# Reviewing a helical minibinder against ClpS

## The starting design

The starting design was a 73-residue minibinder that laid two helices against the ClpS core domain-containing adaptor protein of a Flavobacteriales bacterium. All structures and outcomes here were computed, and no affinity was measured.

Target sequence: MEYTPEFSSHKNKTNIKTKSLILLNDNFNDFDYVIDCLVLVCNLTPLQSEQLAYITHYKGKSIIKSGSFLDMINLKKDLTIYGLKLEIQ

Starting binder sequence: DKDWKEAEMKELRKRGKRLRKKLYKLFLEEIKAALKKGDKDEMKKLKKKFKRFMKRPDKHLKKEIKEIEDADD

The predicted pose of the binder on its target:
């Protein structure tokens, strides 16, 4: 699917990089634990957290948050304490 | 070399303590609500969840601190 340039062009004038926090699948943490981590640490809704955990399990990864690099690195550090695997892109 | 390791370990311990305190407050509120309702099944689920959330971070925090101690400059 291609972007529609009309929407992107008027929003795309900043040089500020938005980073994505990506949750990676692991086979060690159960599904309910991952959901609870996303709710409690990332302040995502239970429904959104369940959906992201599902996507991560079946697709290998999912984007759980976007924002500044500083914000994403802080969330990554928090979630790593709880044993989750993450990337920032 | 040694100063950056101490700073990183101190920050990591502080972060772990902050997360532990936040989660304890949240679970305490949920436990109080379940107790008030007399929902025995919910109480059992919350106690199991609480135990995991307090125990797992301690293990992971200890591992990460050791990796910082062992890291090359």
């Amino acid at each position: 699917m291609e972007y529609t340039p009309e929407f992107s062009s008027h929003k795309n004038k900043t040089n500020i990089k938005t980073k994505s926090l990506i949750l990676l699948n692991d086979n060690f943490n159960d599904f309910d634990y991952v959901i609870d981590c996303l709710v409690l640490v990332c302040n995502l809704t239970p429904l959104q957290s369940e959906q992201l955990a599902y996507i991560t399990h079946y697709k290998g990864k999912s984007i759980i948050k976007s924002g500044s690099f500083l914000d994403m690195i802080n969330l990554k550090k928090d979630l790593t304490i709880y044993g989750l695997k993450l990337e920032i892109q | 070399d040694k100063d950056w390791k101490e700073a990183e370990m101190k920050e990591l311990r502080k972060r772990g303590k902050r997360l532990r305190k936040k989660l304890y407050k949240l679970f305490l509120e949920e436990i109080k609500a379940a107790l008030k309702k007399g929902d025995k099944d919910e109480m059992k689920k919350l106690k199991k969840k609480f135990k995991r959330f307090m125990k797992r971070p301690d293990k992971h925090l200890k591992k990460e601190i050791k990796e910082i101690e062992d890291a090359d400059d």

On the binder's first helix, Leu12, Leu19, Leu23 and Phe27 covered a hydrophobic surface formed by target Leu40, Ile81 and Tyr82, while Arg15 reached target Asn74 and Asp78. On the second, Lys49 and Arg52 paired with target Asp36 and Asp30, respectively. Phe53 and Arg56 lay against target Tyr33, and Pro57 and His60 against target Tyr82.

Each mutant was made from, and compared with, the best design so far, called the working design. All mutations were in the binder.

## The surface around target Leu40 and Tyr82

Leu12Ile/Leu23Ile was a predicted regression from the starting design. In the first helix, Leu12 had rested on target Ile81, and Leu23 on target Leu40 and Tyr82. The mutant could not be placed with confidence. Isoleucine branches closer to the backbone and suits helices less well, so shape may have mattered, though neither position was tested alone.

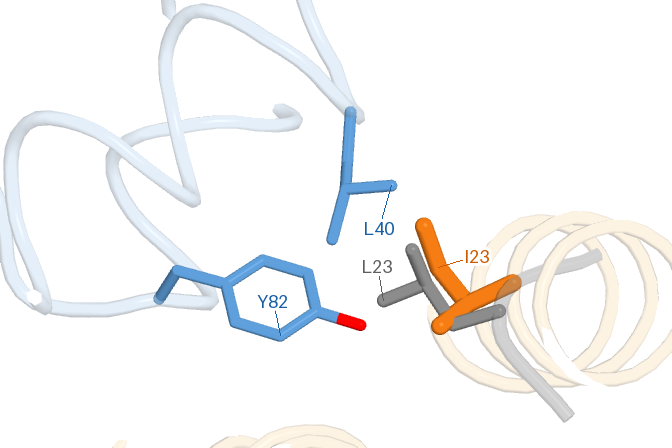
Leu23Ile near target Leu40 and Tyr82, with the old side chain gray, the new one orange and target residues blue. These views use one predicted model apiece and draw its polar contacts as dashes; only those that persist from model to model count as bonds in the text.

When Phe53Leu/Pro57Leu was applied, predicted binding went down. In the second helix, Phe53 had spanned target Tyr33, Asp36, Cys37, Leu40 and Tyr82, and Pro57 had touched Tyr82. No reliable pose emerged. Losing the broad aromatic ring was a plausible cause, but the pair did not separate the two effects.

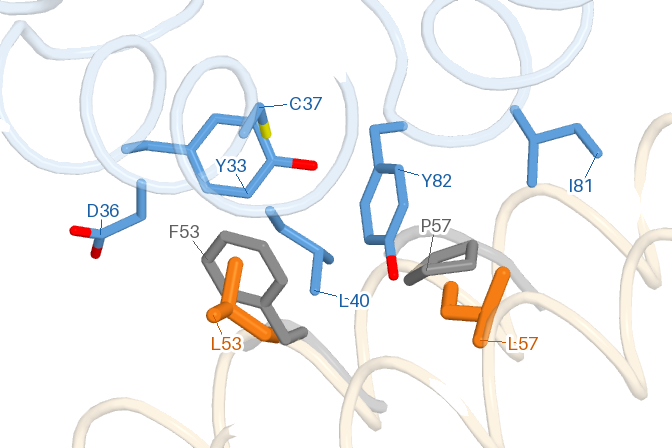
Phe53Leu/Pro57Leu beside target Tyr33, Asp36, Cys37, Leu40, Ile81 and Tyr82.

Pro57Leu/His60Asn was expected to strengthen the complex greatly, and it became the working design. Leu57 kept proline's contact with target Tyr82. His60 had lain across target Ile81, Tyr82 and Gly83, whereas Asn60 sat against Ile81 and hydrogen-bonded to its backbone. Replacing a proline may have steadied the helix while the small amide found a polar partner, though the credit belonged to the pair.

The rest of the interface shifted too. Binder Leu19 gained a backbone hydrogen bond to target Tyr82, and binder Leu26 and Glu30 approached target Asp36, the latter bringing like charges together. Binder Phe27, Lys49 and Arg52 lost their packing against target Leu40, Asp36 and Tyr33, respectively.

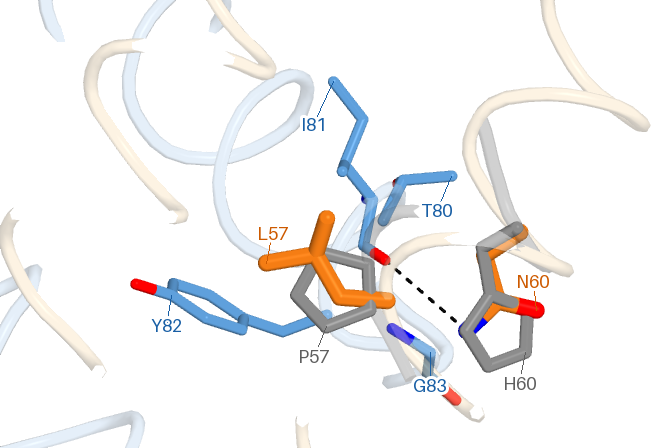
Pro57Leu/His60Asn beside target Thr80, Ile81, Tyr82 and Gly83.

## The aspartates and target Tyr33

Once the binder carried Lys49Trp/Asn60Asp, its predicted affinity fell sharply. Lys49 had formed salt bridges with target Asp32 and Asp36, which tryptophan cannot do. Aspartate, in turn, lacks the amide group with which Asn60 could donate a hydrogen bond to the backbone of target Ile81. Either loss could have contributed, and the model found no dependable arrangement.

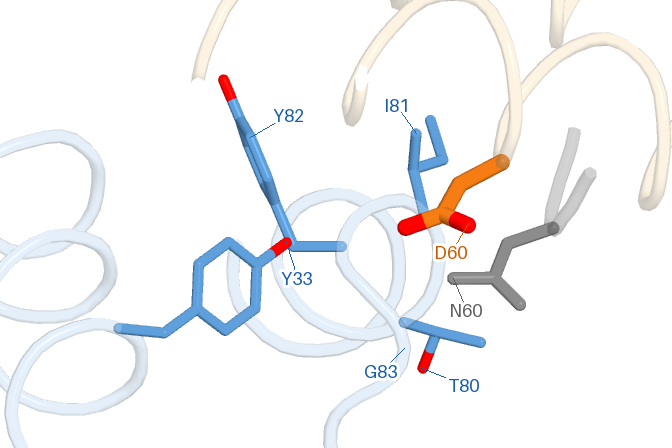
Asn60Asp with target Tyr33, Thr80, Ile81, Tyr82 and Gly83.

Arg56Ile/Leu57Tyr was tried, and modelled binding dropped steeply. Arg56 had leaned on target Tyr33, and Leu57 on target Tyr82. The mutant's placement was uncertain, so its contacts offered no explanation. A branched side chain next to a bulky ring may have crowded this stretch of the second helix.

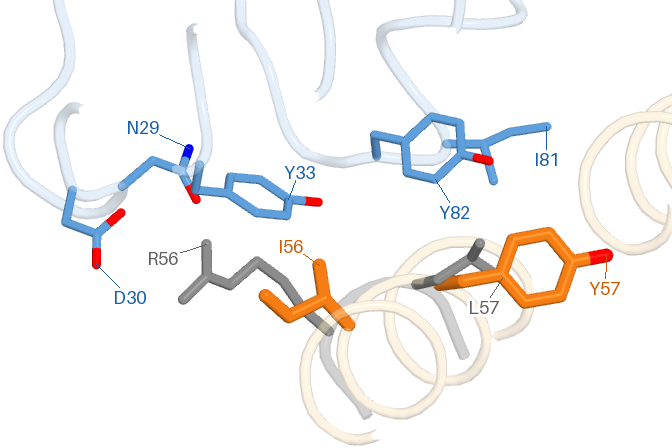
Arg56Ile/Leu57Tyr near target Asn29, Asp30, Tyr33, Ile81 and Tyr82.

With Arg15Lys/Lys49Pro, the binder was predicted to hold the target far less firmly. Arg15 had hydrogen-bonded to target Asn74, formed a salt bridge with Asp78, and lain along Ile81 and the like-charged Lys77. Lysine kept the charge with fewer hydrogen-bonding options. Proline removed Lys49's salt bridges and probably disturbed the second helix, which made the result hard to pin on position 15. No trustworthy pose was found.

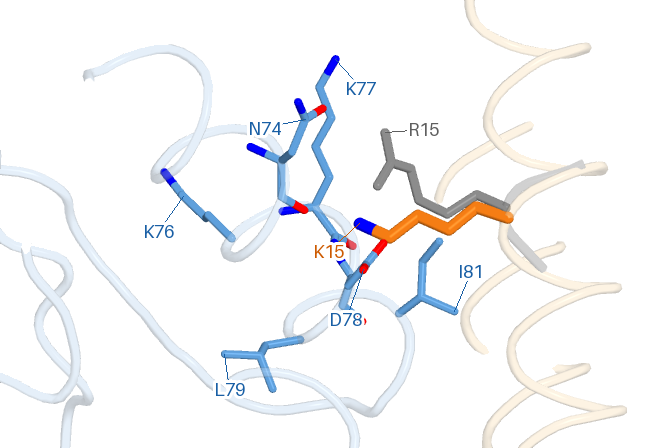
Arg15Lys, laid onto the earlier design's pose, with target Asn74, Lys76, Lys77, Asp78, Leu79 and Ile81.

Arg15Ser/Arg56Gly was a large predicted regression from the working design. Serine was too short to reproduce Arg15's network around target Asn74 and Asp78, and glycine left no side chain to meet target Tyr33. The model could not settle on a placement, perhaps because this design had too little other support to lose both sets of contacts.

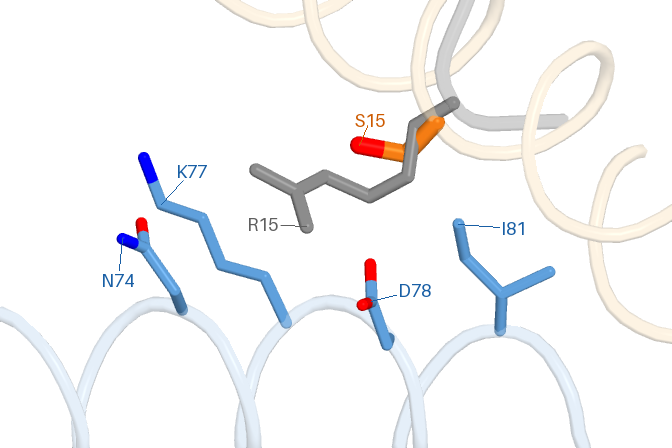
Arg15Ser beside target Asn74, Lys77, Asp78 and Ile81.

When Asp3Ala/Arg56Gly was applied, predicted binding went down. Position 3, in a loop, made no lasting target contact as either residue. Gly56 gave up the arginine's contact with target Tyr33, and binder Leu61 came away from target Ile81. That suggested a looser second helix in this design, although an indirect effect of Ala3 could not be excluded.

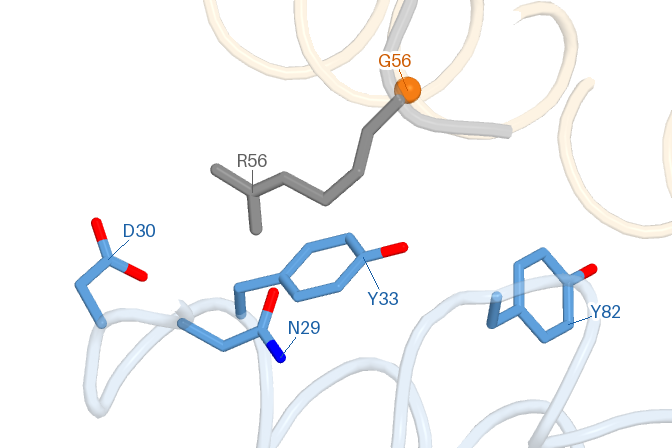
Arg56Gly near target Asn29, Asp30, Tyr33 and Tyr82.

## Along the two helices

Lys22His/Glu64Leu was expected to leave the complex essentially unchanged, and it was not kept. His22 lost the lysine's hydrogen bond to the backbone of target Leu40. Leu64 settled onto target Thr80 and Ile81, where glutamate had only grazed Thr80. Binder Phe53 gained contact with target Tyr82, while Leu19 lost its hydrogen bond there and Leu26 and Glu30 drew away from target Asp36. The gains and losses may have cancelled.

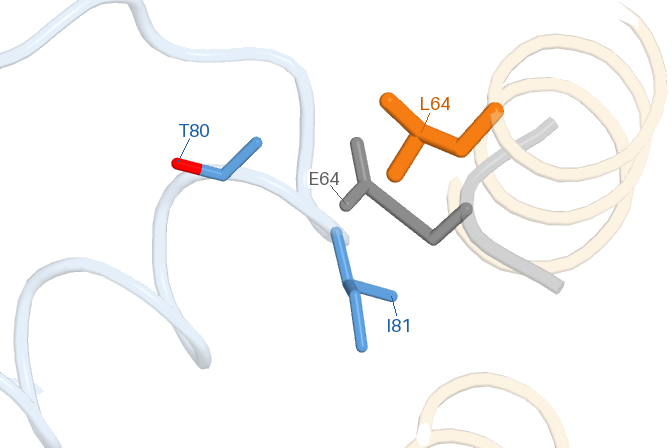
Glu64Leu beside target Thr80 and Ile81.

Once the binder carried Phe53Tyr, its predicted affinity rose, and this became the working design. By this stage Phe53 had been resting only on target Tyr33. Tyrosine kept that contact, added packing against target Asp36, and hydrogen-bonded to Asp36 and the backbone of Asp32. This single mutation isolated the benefit of a hydroxyl, which apparently suited a spot where an aromatic surface bordered acidic residues.

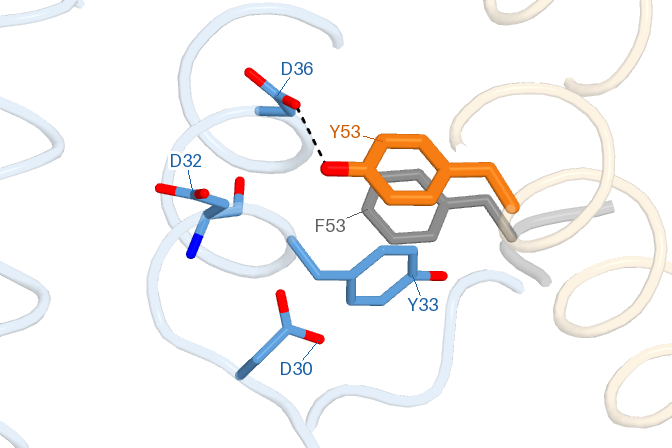
Phe53Tyr with target Asp30, Asp32, Tyr33 and Asp36.

Arg15Leu was tried, and modelled binding dropped. Leucine still lay against target Lys77 and Ile81, but gave up the hydrogen bonds to Asn74 and the salt bridge to Asp78. Target Ile81 also lost binder Leu12 as a partner and gained Glu64. A sizeable nonpolar side chain seemed a poor exchange at this partly polar site, though that did not establish a need for arginine.

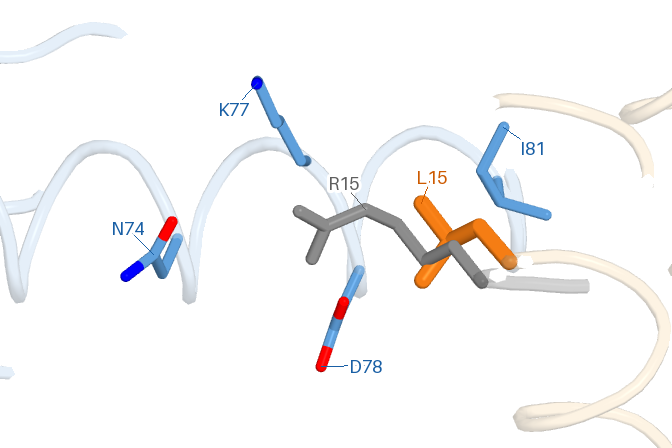
Arg15Leu beside target Asn74, Lys77, Asp78 and Ile81.

With Lys37Ala, the binder was predicted to hold the target about as firmly, and the working design stayed as it was. Neither side chain at this first-helix position made a persistent target contact, which probably explained the indifference.

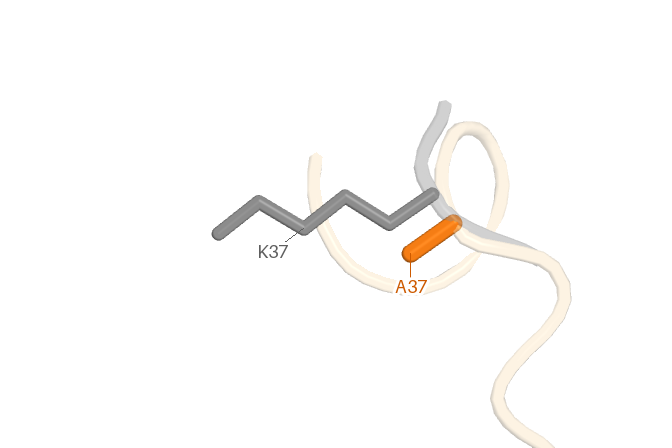
Lys37Ala, with no target residue close enough to be drawn.

## Around target Asp78 and Ile81

Arg15Asn/Asn60Trp was a large predicted regression from the working design. Of the arginine's contacts, Asn15 retained only target Ile81. Trp60 lay on target Gly83 and lost Asn60's hydrogen bonds to the backbone of Ile81 and Tyr82. Binder Leu57 reached target Ile81, but Arg56 lost a salt bridge it had been making with target Asp30. Losing polar contacts on both helices plausibly outweighed the new packing.

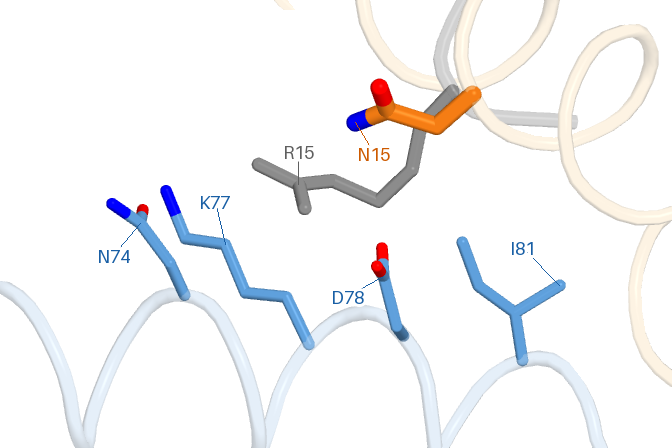
Arg15Asn beside target Asn74, Lys77, Asp78 and Ile81.

When Leu12Asn/Arg15Leu was applied, predicted binding went down. Asn12 only brushed target Ile81, which leucine had covered, and Leu15 met Ile81 without any of the arginine's polar bonds. Binder Asn60 lost its packing and backbone hydrogen bond at target Ile81 and rested on Tyr82. Since Arg15Leu had already fared worse alone, the cost of Asn12 remained unclear.

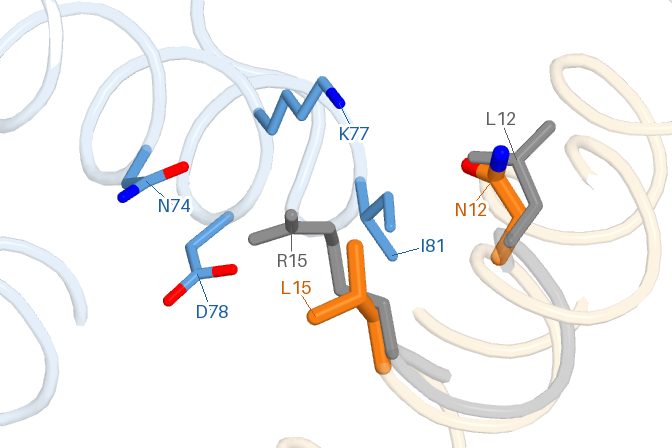
Leu12Asn/Arg15Leu near target Asn74, Lys77, Asp78 and Ile81.

Leu23Asp/Leu61Tyr was expected to weaken the complex severely. Leu23 had sat against target Tyr82, and Leu61 against target Ile81. The mutant had no reliable pose. Putting a carboxylate against a hydrophobic surface was probably costly, and the larger ring at position 61 may also have fitted poorly.

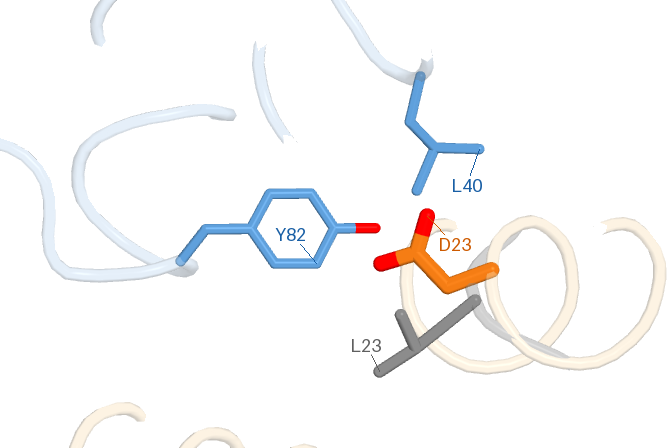
Leu23Asp, laid onto the earlier design's pose, with target Leu40 and Tyr82.

Once the binder carried Arg18His/Arg56Ser, its predicted affinity held roughly steady, and the pair was not kept. His18 lost the arginine's salt bridge to target Asp78. Ser56 lost the one to target Asp30 and only skimmed Tyr33 and Tyr82. Both bridges seemed dispensable here, perhaps because binder Arg15 and Arg52 were available to the same aspartates.

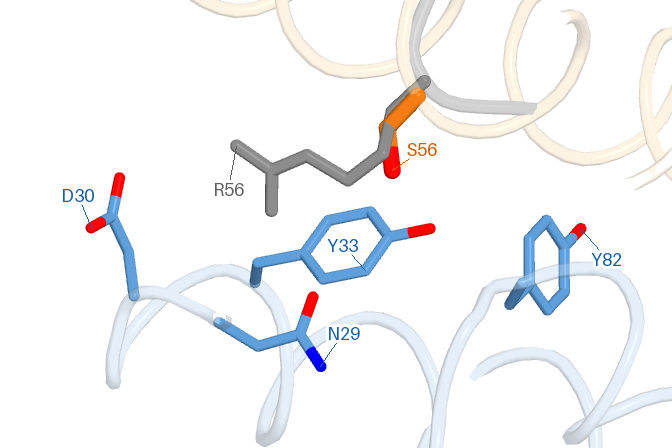
Arg56Ser near target Asn29, Asp30, Tyr33 and Tyr82.

Arg15Ser/Arg56Gly was tried again, and this time modelled binding rose, making it the working design. Ser15 gave up the arginine's polar network and only grazed target Asp78 and Ile81. Gly56 lost contact with target Asp30 and Tyr33. Binder Leu57 gained packing against target Ile81, while Asn60 and Leu61 lost theirs.

These contacts did not readily explain the gain, although Ser15 did remove a positive charge from beside target Lys77. The only sequence difference from the earlier attempt was Tyr53. Its hydrogen bonds may have anchored the binder well enough for both arginines to go.

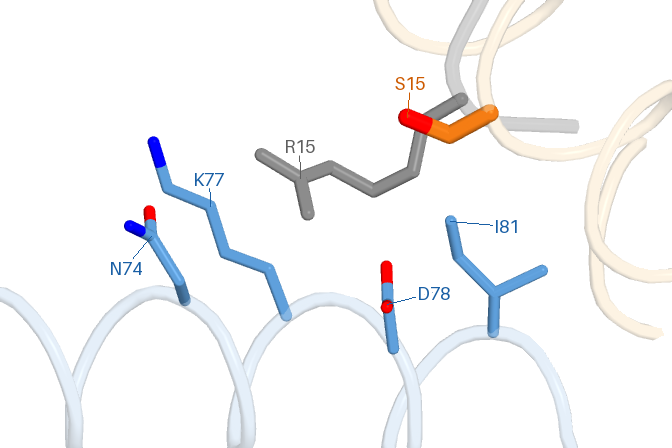
Arg15Ser with target Asn74, Lys77, Asp78 and Ile81.

## The final design

The best design carried Arg15Ser/Phe53Tyr/Arg56Gly/Pro57Leu/His60Asn. It was predicted to bind far better than the start, and its interface was modelled with confidence.

Final binder sequence: DKDWKEAEMKELRKSGKRLRKKLYKLFLEEIKAALKKGDKDEMKKLKKKFKRYMKGLDKNLKKEIKEIEDADD

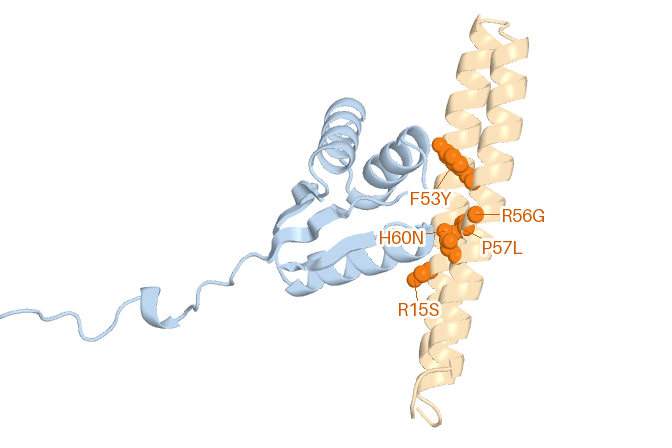
The whole final complex, with the target pale blue, the binder pale orange and side chains that differ from the start as orange spheres.

## What this target wants from a binder

The predictions favored hydrophobic cover over target Leu40, Ile81 and Tyr82, supplied by binder leucines 12, 19, 23, 26 and 57. They favored tyrosine at binder position 53, with its ring against target Tyr33 and its hydroxyl reaching Asp36. That was the only gain traced to a single mutation. Asparagine at position 60, favored together with Leu57, supplied a small hydrogen-bonding group for the target backbone around Ile81 and Tyr82.

Basic residues bordered this core in the final model. Binder Lys49 paired with target Asp36, Arg52 with Asp30 and Arg18 with Asp78, while Lys22 reached the backbone of Leu40. Not every salt bridge appeared necessary, and binder Glu30 beside target Asp36 remained an untested charge mismatch.

The predictions disfavored Arg15Leu alone. They also disfavored pairs that put isoleucine or aspartate at position 23, tryptophan or proline at 49, leucine at 53, tyrosine at 57, or aspartate or tryptophan at 60, although those pairs left individual blame uncertain. Small residues at positions 15 and 56 were favored only together and with Tyr53 in place, so the predictions supported securing that aromatic, hydrogen-bonding contact before trimming the arginines.